Biochemist: The target is a 3'(2'),5'-bisphosphate nucleotidase of the CysQ family, from Xanthomonas.

Target sequence: HAAWEQRQYWTSYWLVDPLDGTREFVKRNGEFSVNIALIHMGAPVLGVVQAPVDGRVWYAARGENAFRRDGDRDEMLHTRTPAATPLRVAASRSHRDARTAAALERMGEIDVVAQGSSLKFCRIAEGDLDVYPRFGPTSEWDTAAGQCVLHAAGGVLLAGASGKPFRYNRRDTLLNGDFIALGDPNLPWRDWLA

Starting nanobody, numbered sequentially rather than by an antibody scheme: QVQLQESGGGLVQAGGSLRLSCAASGSTFGIFAMGWYRQAPGKEREFVAGILTVGIPFYADSVKGRFTISRDNDTVYLQMNSLKPEDTAVYYCAATEFSGGSPYIPPAYWGQGTQVTVSS

This is the structural model for those sequences.
Amino acid sequence: HAAWEQRQYWTSYWLVDPLDGTREFVKRNGEFSVNIALIHMGAPVLGVVQAPVDGRVWYAARGENAFRRDGDRDEMLHTRTPAATPLRVAASRSHRDARTAAALERMGEIDVVAQGSSLKFCRIAEGDLDVYPRFGPTSEWDTAAGQCVLHAAGGVLLAGASGKPFRYNRRDTLLNGDFIALGDPNLPWRDWLA
Amino acid sequence: QVQLQESGGGLVQAGGSLRLSCAASGSTFGIFAMGWYRQAPGKEREFVAGILTVGIPFYADSVKGRFTISRDNDTVYLQMNSLKPEDTAVYYCAATEFSGGSPYIPPAYWGQGTQVTVSS
Repeated sequence: HAAWEQRQYWTSYWLVDPLDGTREFVKRNGEFSVNIALIHMGAPVLGVVQAPVDGRVWYAARGENAFRRDGDRDEMLHTRTPAATPLRVAASRSHRDARTAAALERMGEIDVVAQGSSLKFCRIAEGDLDVYPRFGPTSEWDTAAGQCVLHAAGGVLLAGASGKPFRYNRRDTLLNGDFIALGDPNLPWRDWLA
Repeated sequence: QVQLQESGGGLVQAGGSLRLSCAASGSTFGIFAMGWYRQAPGKEREFVAGILTVGIPFYADSVKGRFTISRDNDTVYLQMNSLKPEDTAVYYCAATEFSGGSPYIPPAYWGQGTQVTVSS
């Protein structure tokens, strides 16, 4: 992939999780996604997530509404705001690191939902899930499209370290730090990530 | 392996309209987005509008509500209404294809450009 020396000067570019990995993962797991984001000045201005198995597409442009396309029909998306108990949380039911387990315990009454890939952001954008905490690295292309869709639907994706949305192609590394995705931005997420 | 041909530029008074066309030819199977960039003298090339092959249009903030992008097969159109002197630039058609090697993808193909001049 393009070296930091070249890409650090780009003002606009596409950030894409390509289709070839999707073919292999579709044979094993129908929950893979294709992610396409347009990044301008470090922020996603367009996000598209596609579920290749059934052809659903979630998309948004910054400053506009988020939509799901299902066949020939587009449905406007809204997060579940205000959130309600039990919170619906994307996390592993059986294998959790200690930080994830601690965060879940602090959330109070929750339903844990297993979901693969960037589809977690899409389900929060639909109001179907409420929270996705992630500890440990992810790649910038794992989050950019989902961030755009989630923000347009009324939620937020926040870096754990800064409490602000991720910026893209701003560092040599390709990796994001910890984050939390929320349907309801008023949830007390800082207490959970302590 | 993809060639892009723009047309439709010209001189227009502020408040006027122009329609740009971009026809793509060659090996277009890998293209997932086509769109328009512009470059004023002494400035960097900037994104204007694009459309995905799945039919989703998207726009820079400076042109939202004034410009409309559309696609008919391998031809993309940019309808530019309510033109301002700030829109004066060379407009370049661009196409972006999936890359097997990098998730960070700049546009791969560019047209020769068409001049748009908006007089006050």

Structural biologist: Every structure and every verdict on binding here is a computed prediction, not a measurement.

Biochemist: The first round makes A33L/I56L in the binder's CDR1 and CDR2. What happens?

Structural biologist: It underperforms the starting design in silico. Originally, Ala33 rests against the target's Trp14 and Ile56 against its Tyr59. The variant cannot be placed reliably, so there are no new contacts to explain the result, and the starting design remains the incumbent.

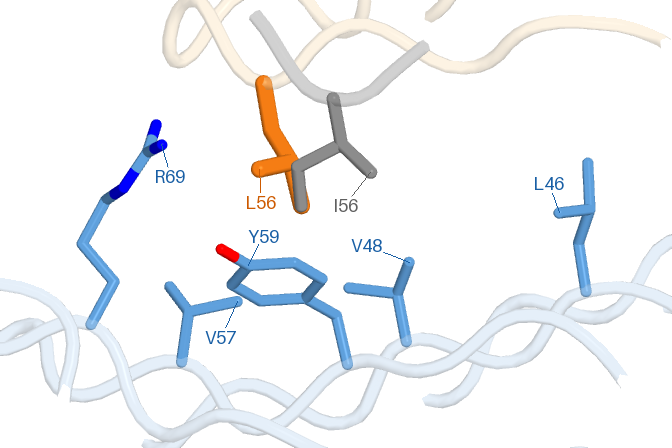
I56L near the target's Val57, Tyr59 and Arg69, with the old side chain gray, the new one orange and target residues blue. These views use one predicted model apiece and draw its polar contacts as dashes; the discussion ignores those that don't recur across predictions.

Biochemist: What about L52M/I56F, both in CDR2?

Structural biologist: The pair is predicted to be damaging. Flexible Met52 adds the target's Ile36 to leucine's partners, Trp14, Leu46 and Val48, while Phe56 spreads from Tyr59 onto Val48, Val57 and Arg69. But the binder's Val54 loses its backbone hydrogen bond to Arg69. The extra bulk may displace the loop.

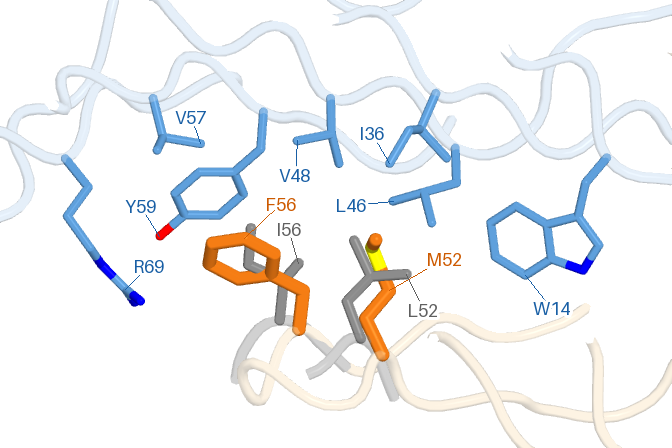
L52M/I56F among the target's Trp14, Ile36, Val48, Tyr59 and Arg69.

Biochemist: And A33F/Y104L, in CDR1 and CDR3?

Structural biologist: It outperforms in silico by a wide margin and becomes the incumbent. Phe33 offers the target's Trp14 an aromatic ring in place of a methyl group. Leu104 keeps tyrosine's contacts with the target's Tyr13, Leu15 and Leu174, gives up Trp141 and a hydrogen bond to Glu140, and gains Trp10 and Asn169. The binder shifts, and its backbone bond to Arg69 passes from Val54 to Gly55. A better hydrophobic fit is plausible, though neither change can be credited alone.

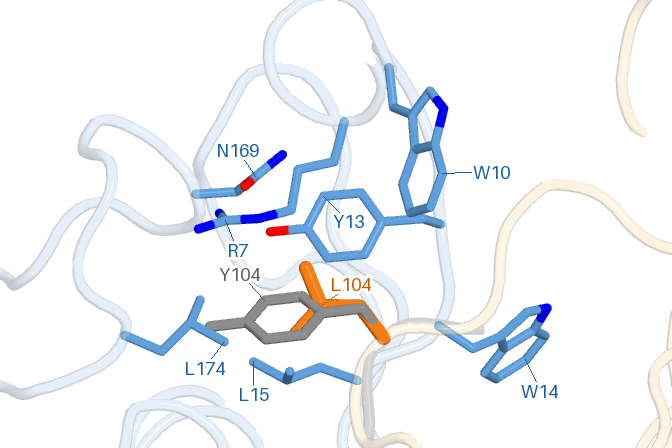
Y104L beside the target's Trp10, Tyr13, Leu15, Asn169 and Leu174.

Biochemist: With those in place, how does F58Y/S102T fare?

Structural biologist: It underperforms in silico. In CDR2, Tyr58 meets the target's Leu46 and Ala61 just as phenylalanine does, and in CDR3, Thr102 only grazes its His1, like serine. A hydroxyl may be unwelcome on the nonpolar patch under residue 58, but these contacts don't explain the loss.

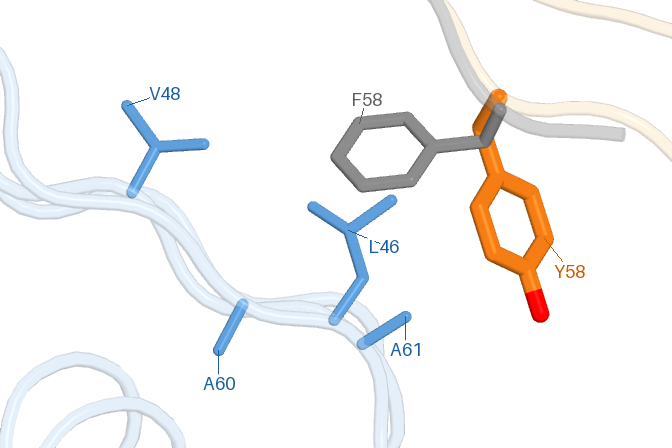
F58Y near the target's Leu46, Val48, Ala60 and Ala61.

Biochemist: Next comes T96D/P103S/I105H, all in CDR3.

Structural biologist: That is predicted to be severely damaging. In the incumbent, Thr96 hydrogen-bonds to the target's Trp14, while Pro103 and Ile105 pair backbone to backbone with its Val16 and Trp14, respectively. The binder moves, and none of the replacements stays in touch with the target. Losing CDR3's grip on that strand probably accounts for the drop.

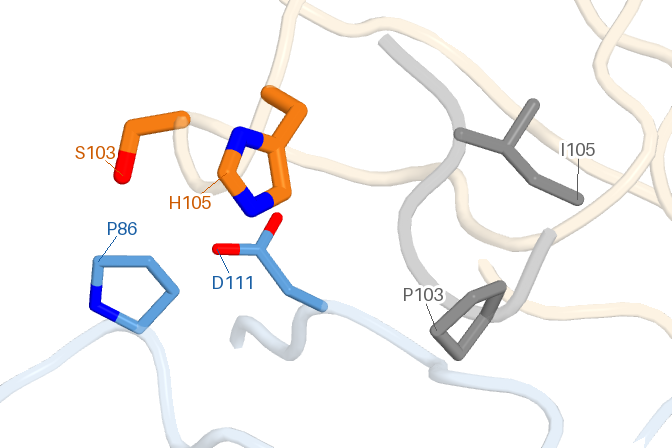
P103S/I105H, with the old binder laid onto the new pose and the target's Pro86 and Asp111 drawn.

Biochemist: What does F33H/F98V do?

Structural biologist: In silico, it underperforms badly. His33 still meets the target's Trp14, but with a smaller, more polar ring. In CDR3, Phe98 lies against the target's Val16, whereas Val98 turns to its Arg23 and Val26. The binder's Gly55 and Ile56 also let go of Arg69. Reduced hydrophobic cover over the Trp14 strand is a possible cause.

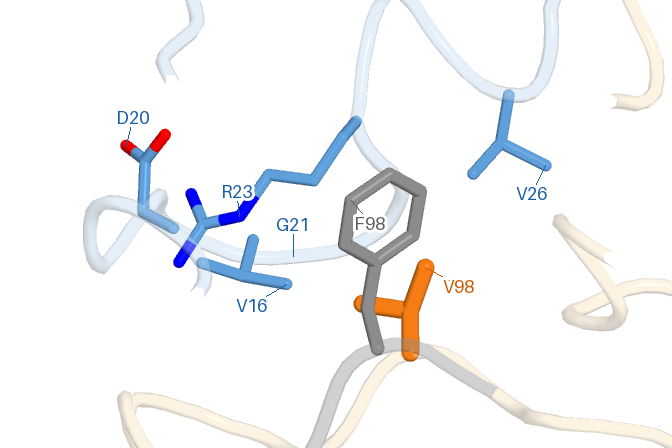
F98V near the target's Val16, Arg23 and Val26.

Biochemist: How about L104N/P107N in CDR3?

Structural biologist: Heavy damage is predicted. Asn104 leaves leucine's largely hydrophobic niche around the target's Tyr13, Leu15 and Leu174, instead hydrogen-bonding to its Val16 backbone and touching Trp141. Asn107 loses proline's faint contact with the target's Ser12. The pose shifts and the binder's Thr96 loses its bond to Trp14, suggesting that the new polar contacts cannot replace a nonpolar anchor.

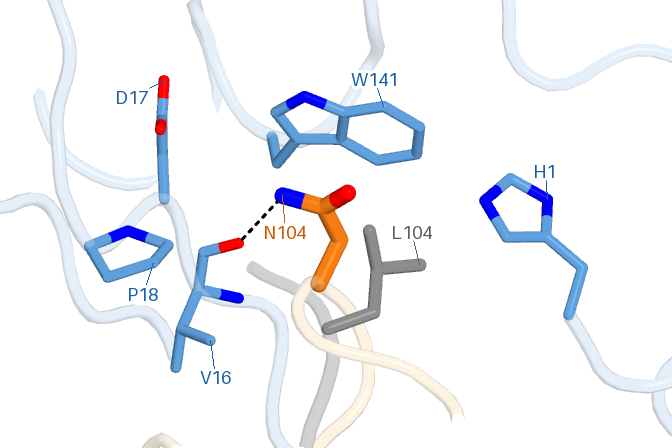
L104N, with the old binder laid onto the new pose, near the target's Val16, Pro18 and Trp141.

Biochemist: And F98H/I105L, in the same loop?

Structural biologist: This pair falls far short, underperforming the incumbent in silico. His98 trades phenylalanine's contact with the target's Val16 for a hydrogen bond to its Asp20. Leu105 keeps isoleucine's backbone bond to Trp14 and contact with Val16, and now leans on Trp14 too, but the binder's Thr96 loses its bond there. Both replacements of Phe98 abandon Val16, which hints that this contact matters.

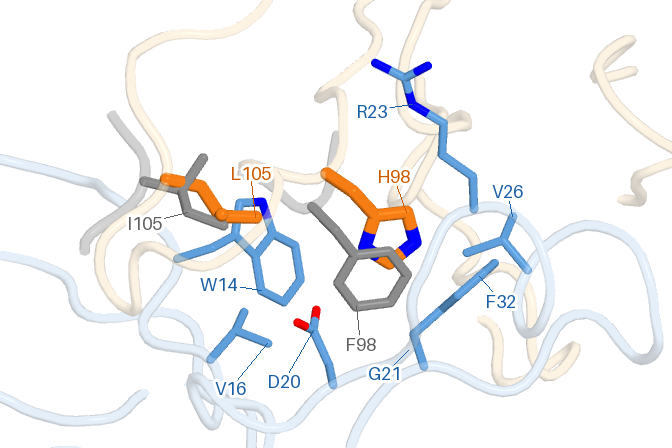
F98H/I105L near the target's Trp14, Val16 and Asp20.

Biochemist: What comes of G30S/T53I/S99G, one change in each CDR?

Structural biologist: The set is predicted to be advantageous and is carried forward. None of the old residues holds a lasting contact with the target, nor do Ile53 and Gly99, and Ser30 merely brushes its Thr22. The binder's Thr96 even loses its hydrogen bond to Trp14. The contacts leave this gain unexplained.

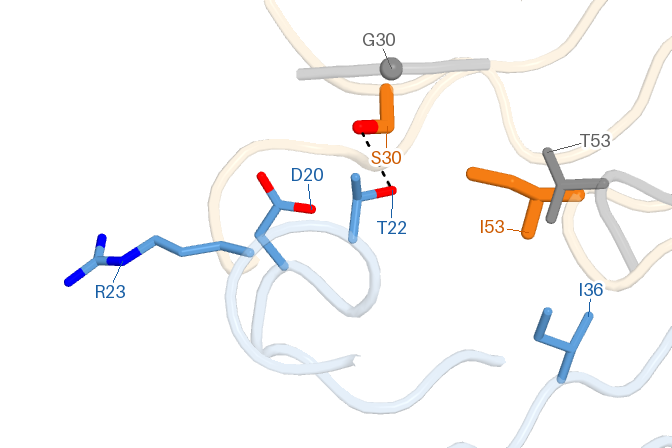
G30S/T53I with the target's Asp20, Thr22, Arg23 and Ile36.

Biochemist: Building on that, V54A/P103Q?

Structural biologist: It outperforms in silico, giving a new incumbent. Gln103 retains proline's backbone bond to the target's Val16 and contact with Trp141, and now also presses against Val16 and hydrogen-bonds to His1. Ala54, like valine, only skims the target, but the neighboring Ile53 settles against the target's Ile36, Val48 and Gln50, perhaps because alanine leaves room. Either effect could outweigh Leu104's lost contact with the target's Asn169.

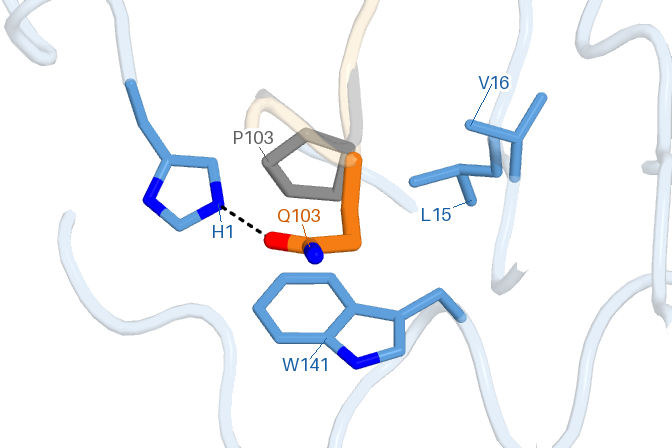
P103Q beside the target's His1, Leu15, Val16 and Trp141.

Biochemist: Then G101I/P106A, in CDR3?

Structural biologist: The prediction is strongly damaging. Gly101 has no regular partner, and Ile101 only grazes the target's Val16 and Pro18. Ala106 keeps proline's contact with its Trp10. The binder's Ser102 gains a hydrogen bond to the target's Asp17, but Gln103 loses its bond to His1. Glycine permits unusual backbone angles and proline restricts them, so replacing both may reshape the loop.

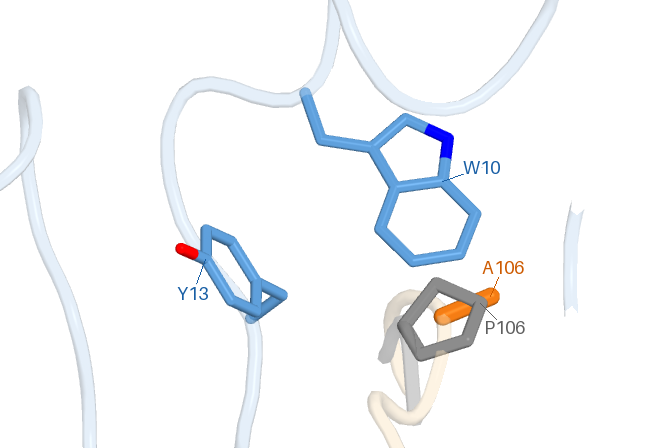
P106A near the target's Trp10 and Tyr13.

Biochemist: What is the verdict on M34I/Q103S?

Structural biologist: It underperforms in silico. CDR1 residue 34 stays clear of the target as either methionine or isoleucine. Ser103 preserves the backbone bond to the target's Val16 but loses glutamine's bond to His1 and its packing with Val16 and Trp141. Serine may simply be too short, although an internal effect of Ile34 is also possible.

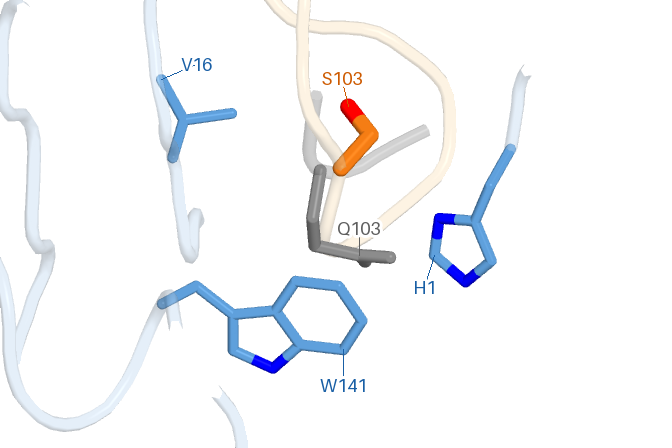
Q103S with the target's His1, Val16 and Trp141.

Biochemist: Suppose the changes are F29S/G101I/Q103S.

Structural biologist: Together they are predicted to be damaging. CDR1 residue 29 doesn't engage the target before or after, Ile101 again skims its Val16 and Pro18, and Ser103 keeps only the backbone bond. The binder's Ala54 gains a backbone bond to Arg69 and its Phe98 reaches Ile36, apparently without making up the difference.

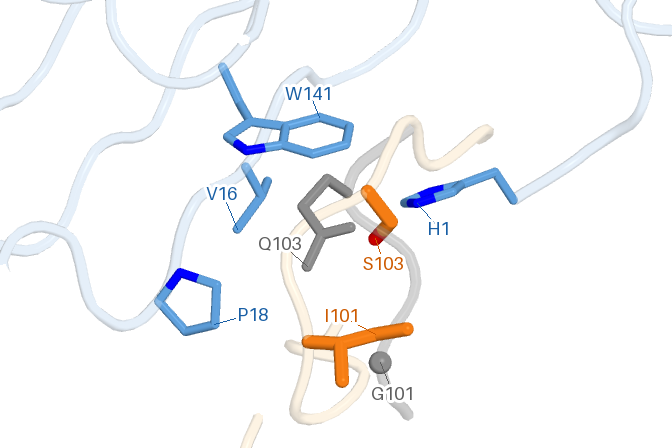
G101I/Q103S near the target's His1, Val16, Pro18 and Trp141.

Biochemist: And T96D/G101I?

Structural biologist: It underperforms steeply in silico, and no dependable binding arrangement emerges. The incumbent's Thr96 nestles against the target's Trp14, with their hydrogen bond restored, while Gly101 has no partner. A charge beside that aromatic ring could be costly, but there are no new contacts to check the idea against.

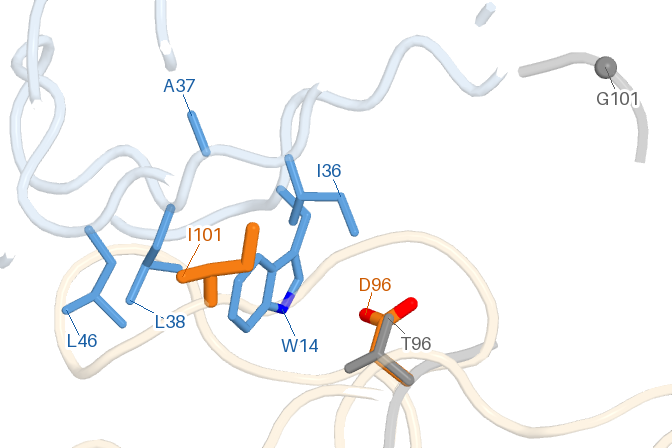
T96D/G101I, with the variant laid onto the earlier design's pose, near the target's Trp14, Ile36 and Leu38.

Biochemist: How does F29S/G101I do, with Gln103 retained?

Structural biologist: It is predicted to be highly damaging. Neither position engages the target, before or after, yet the binder's Gly55 loses its bond to Arg69 and its Pro107 leaves Ser12. That suggests an indirect effect on loop shape. The same pair does less harm with Q103S included, so these effects don't seem to add up simply.

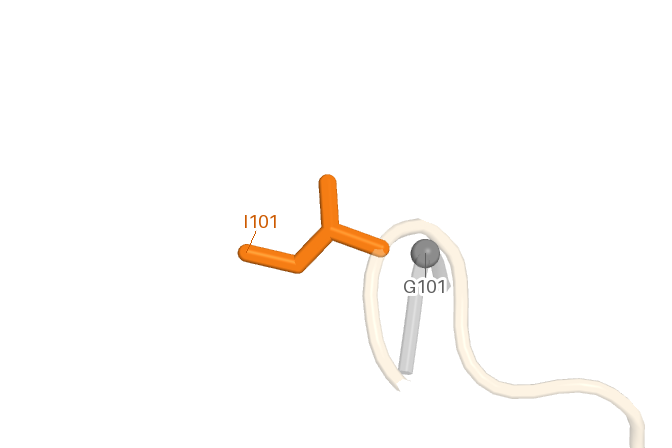
G101I, with no target residue close enough to be drawn.

Biochemist: What about Q103S/I105H?

Structural biologist: That combination underperforms greatly in silico. Ser103 still bonds to the target's Val16 and touches Trp141, but lacks the bond to His1. His105 keeps isoleucine's backbone bond to Trp14 and contact with Val16. Elsewhere, the binder's Phe58 slips off Tyr59. A polar imidazole may suit Val16 less well than an aliphatic side chain does.

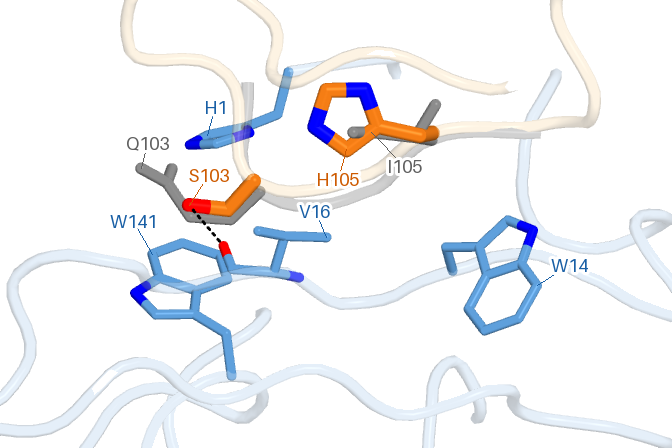
Q103S/I105H beside the target's His1, Trp14, Val16 and Trp141.

Biochemist: And G101I/I105H?

Structural biologist: The predicted damage is large. Residue 101 stays away from the target, His105 retains isoleucine's links to its Trp14 and Val16, and the binder's Leu104 even gains Trp10. The contacts offer no explanation. Every variant with Ile101 or His105 loses ground, though neither change is ever made alone.

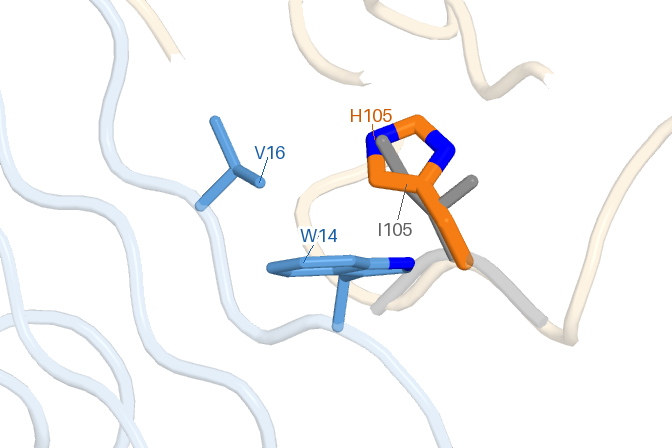
I105H next to the target's Trp14 and Val16.

Biochemist: Which design is best overall?

Structural biologist: The incumbent from the tenth round, carrying G30S/A33F/T53I/V54A/S99G/P103Q/Y104L. It far outperforms the starting design in silico, and its interface is predicted with confidence.

Its sequence is: QVQLQESGGGLVQAGGSLRLSCAASGSTFSIFFMGWYRQAPGKEREFVAGILIAGIPFYADSVKGRFTISRDNDTVYLQMNSLKPEDTAVYYCAATEFGGGSQLIPPAYWGQGTQVTVSS

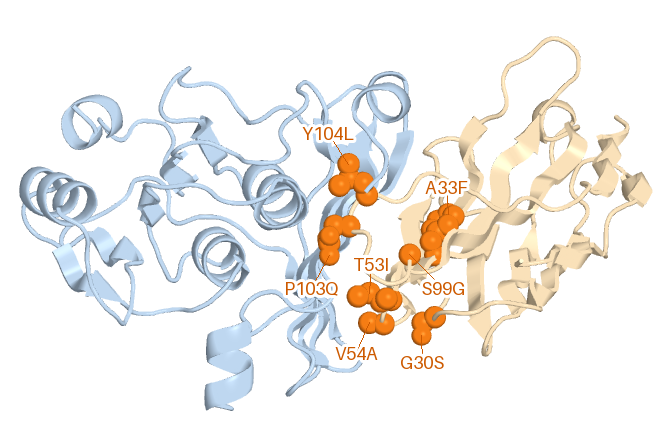
The whole final complex, with the target pale blue, the binder pale orange and side chains that differ from the start as orange spheres.

Biochemist: So what does this target want from a binder?

Structural biologist: The predictions favor a CDR3 that runs along the target's strand, with the backbones of binder residues 103 and 105 bonded to Val16 and Trp14. They favor glutamine at 103 to reach the target's His1, leucine at 104 among its Tyr13, Leu15, Trp141 and Leu174, and isoleucine at 105 against its Val16. The binder's Pro106 and Pro107 continue the contact toward the target's Trp10 and Ser12.

Around the target's Trp14 and Val16, the favored binder has phenylalanines at 32, 33 and 98 and a small, uncharged threonine at 96. Its CDR2 lays the nonpolar Leu52, Ile53, Ile56 and Phe58 across the target's sheet, around Val48 and Tyr59, with Gly55 bonding to Arg69 and a small alanine at 54. Framework Lys64 forms a salt bridge with the target's Glu64.

The predictions disfavor polar replacements at binder positions 33, 58, 98, 104 and 105, aspartate at 96, serine at 103 and isoleucine in place of Gly101. Since changes always come in groups, each preference is an inference. Even so, the pattern favors preserving hydrophobic fit and loop shape over trading them for extra hydrogen bonds.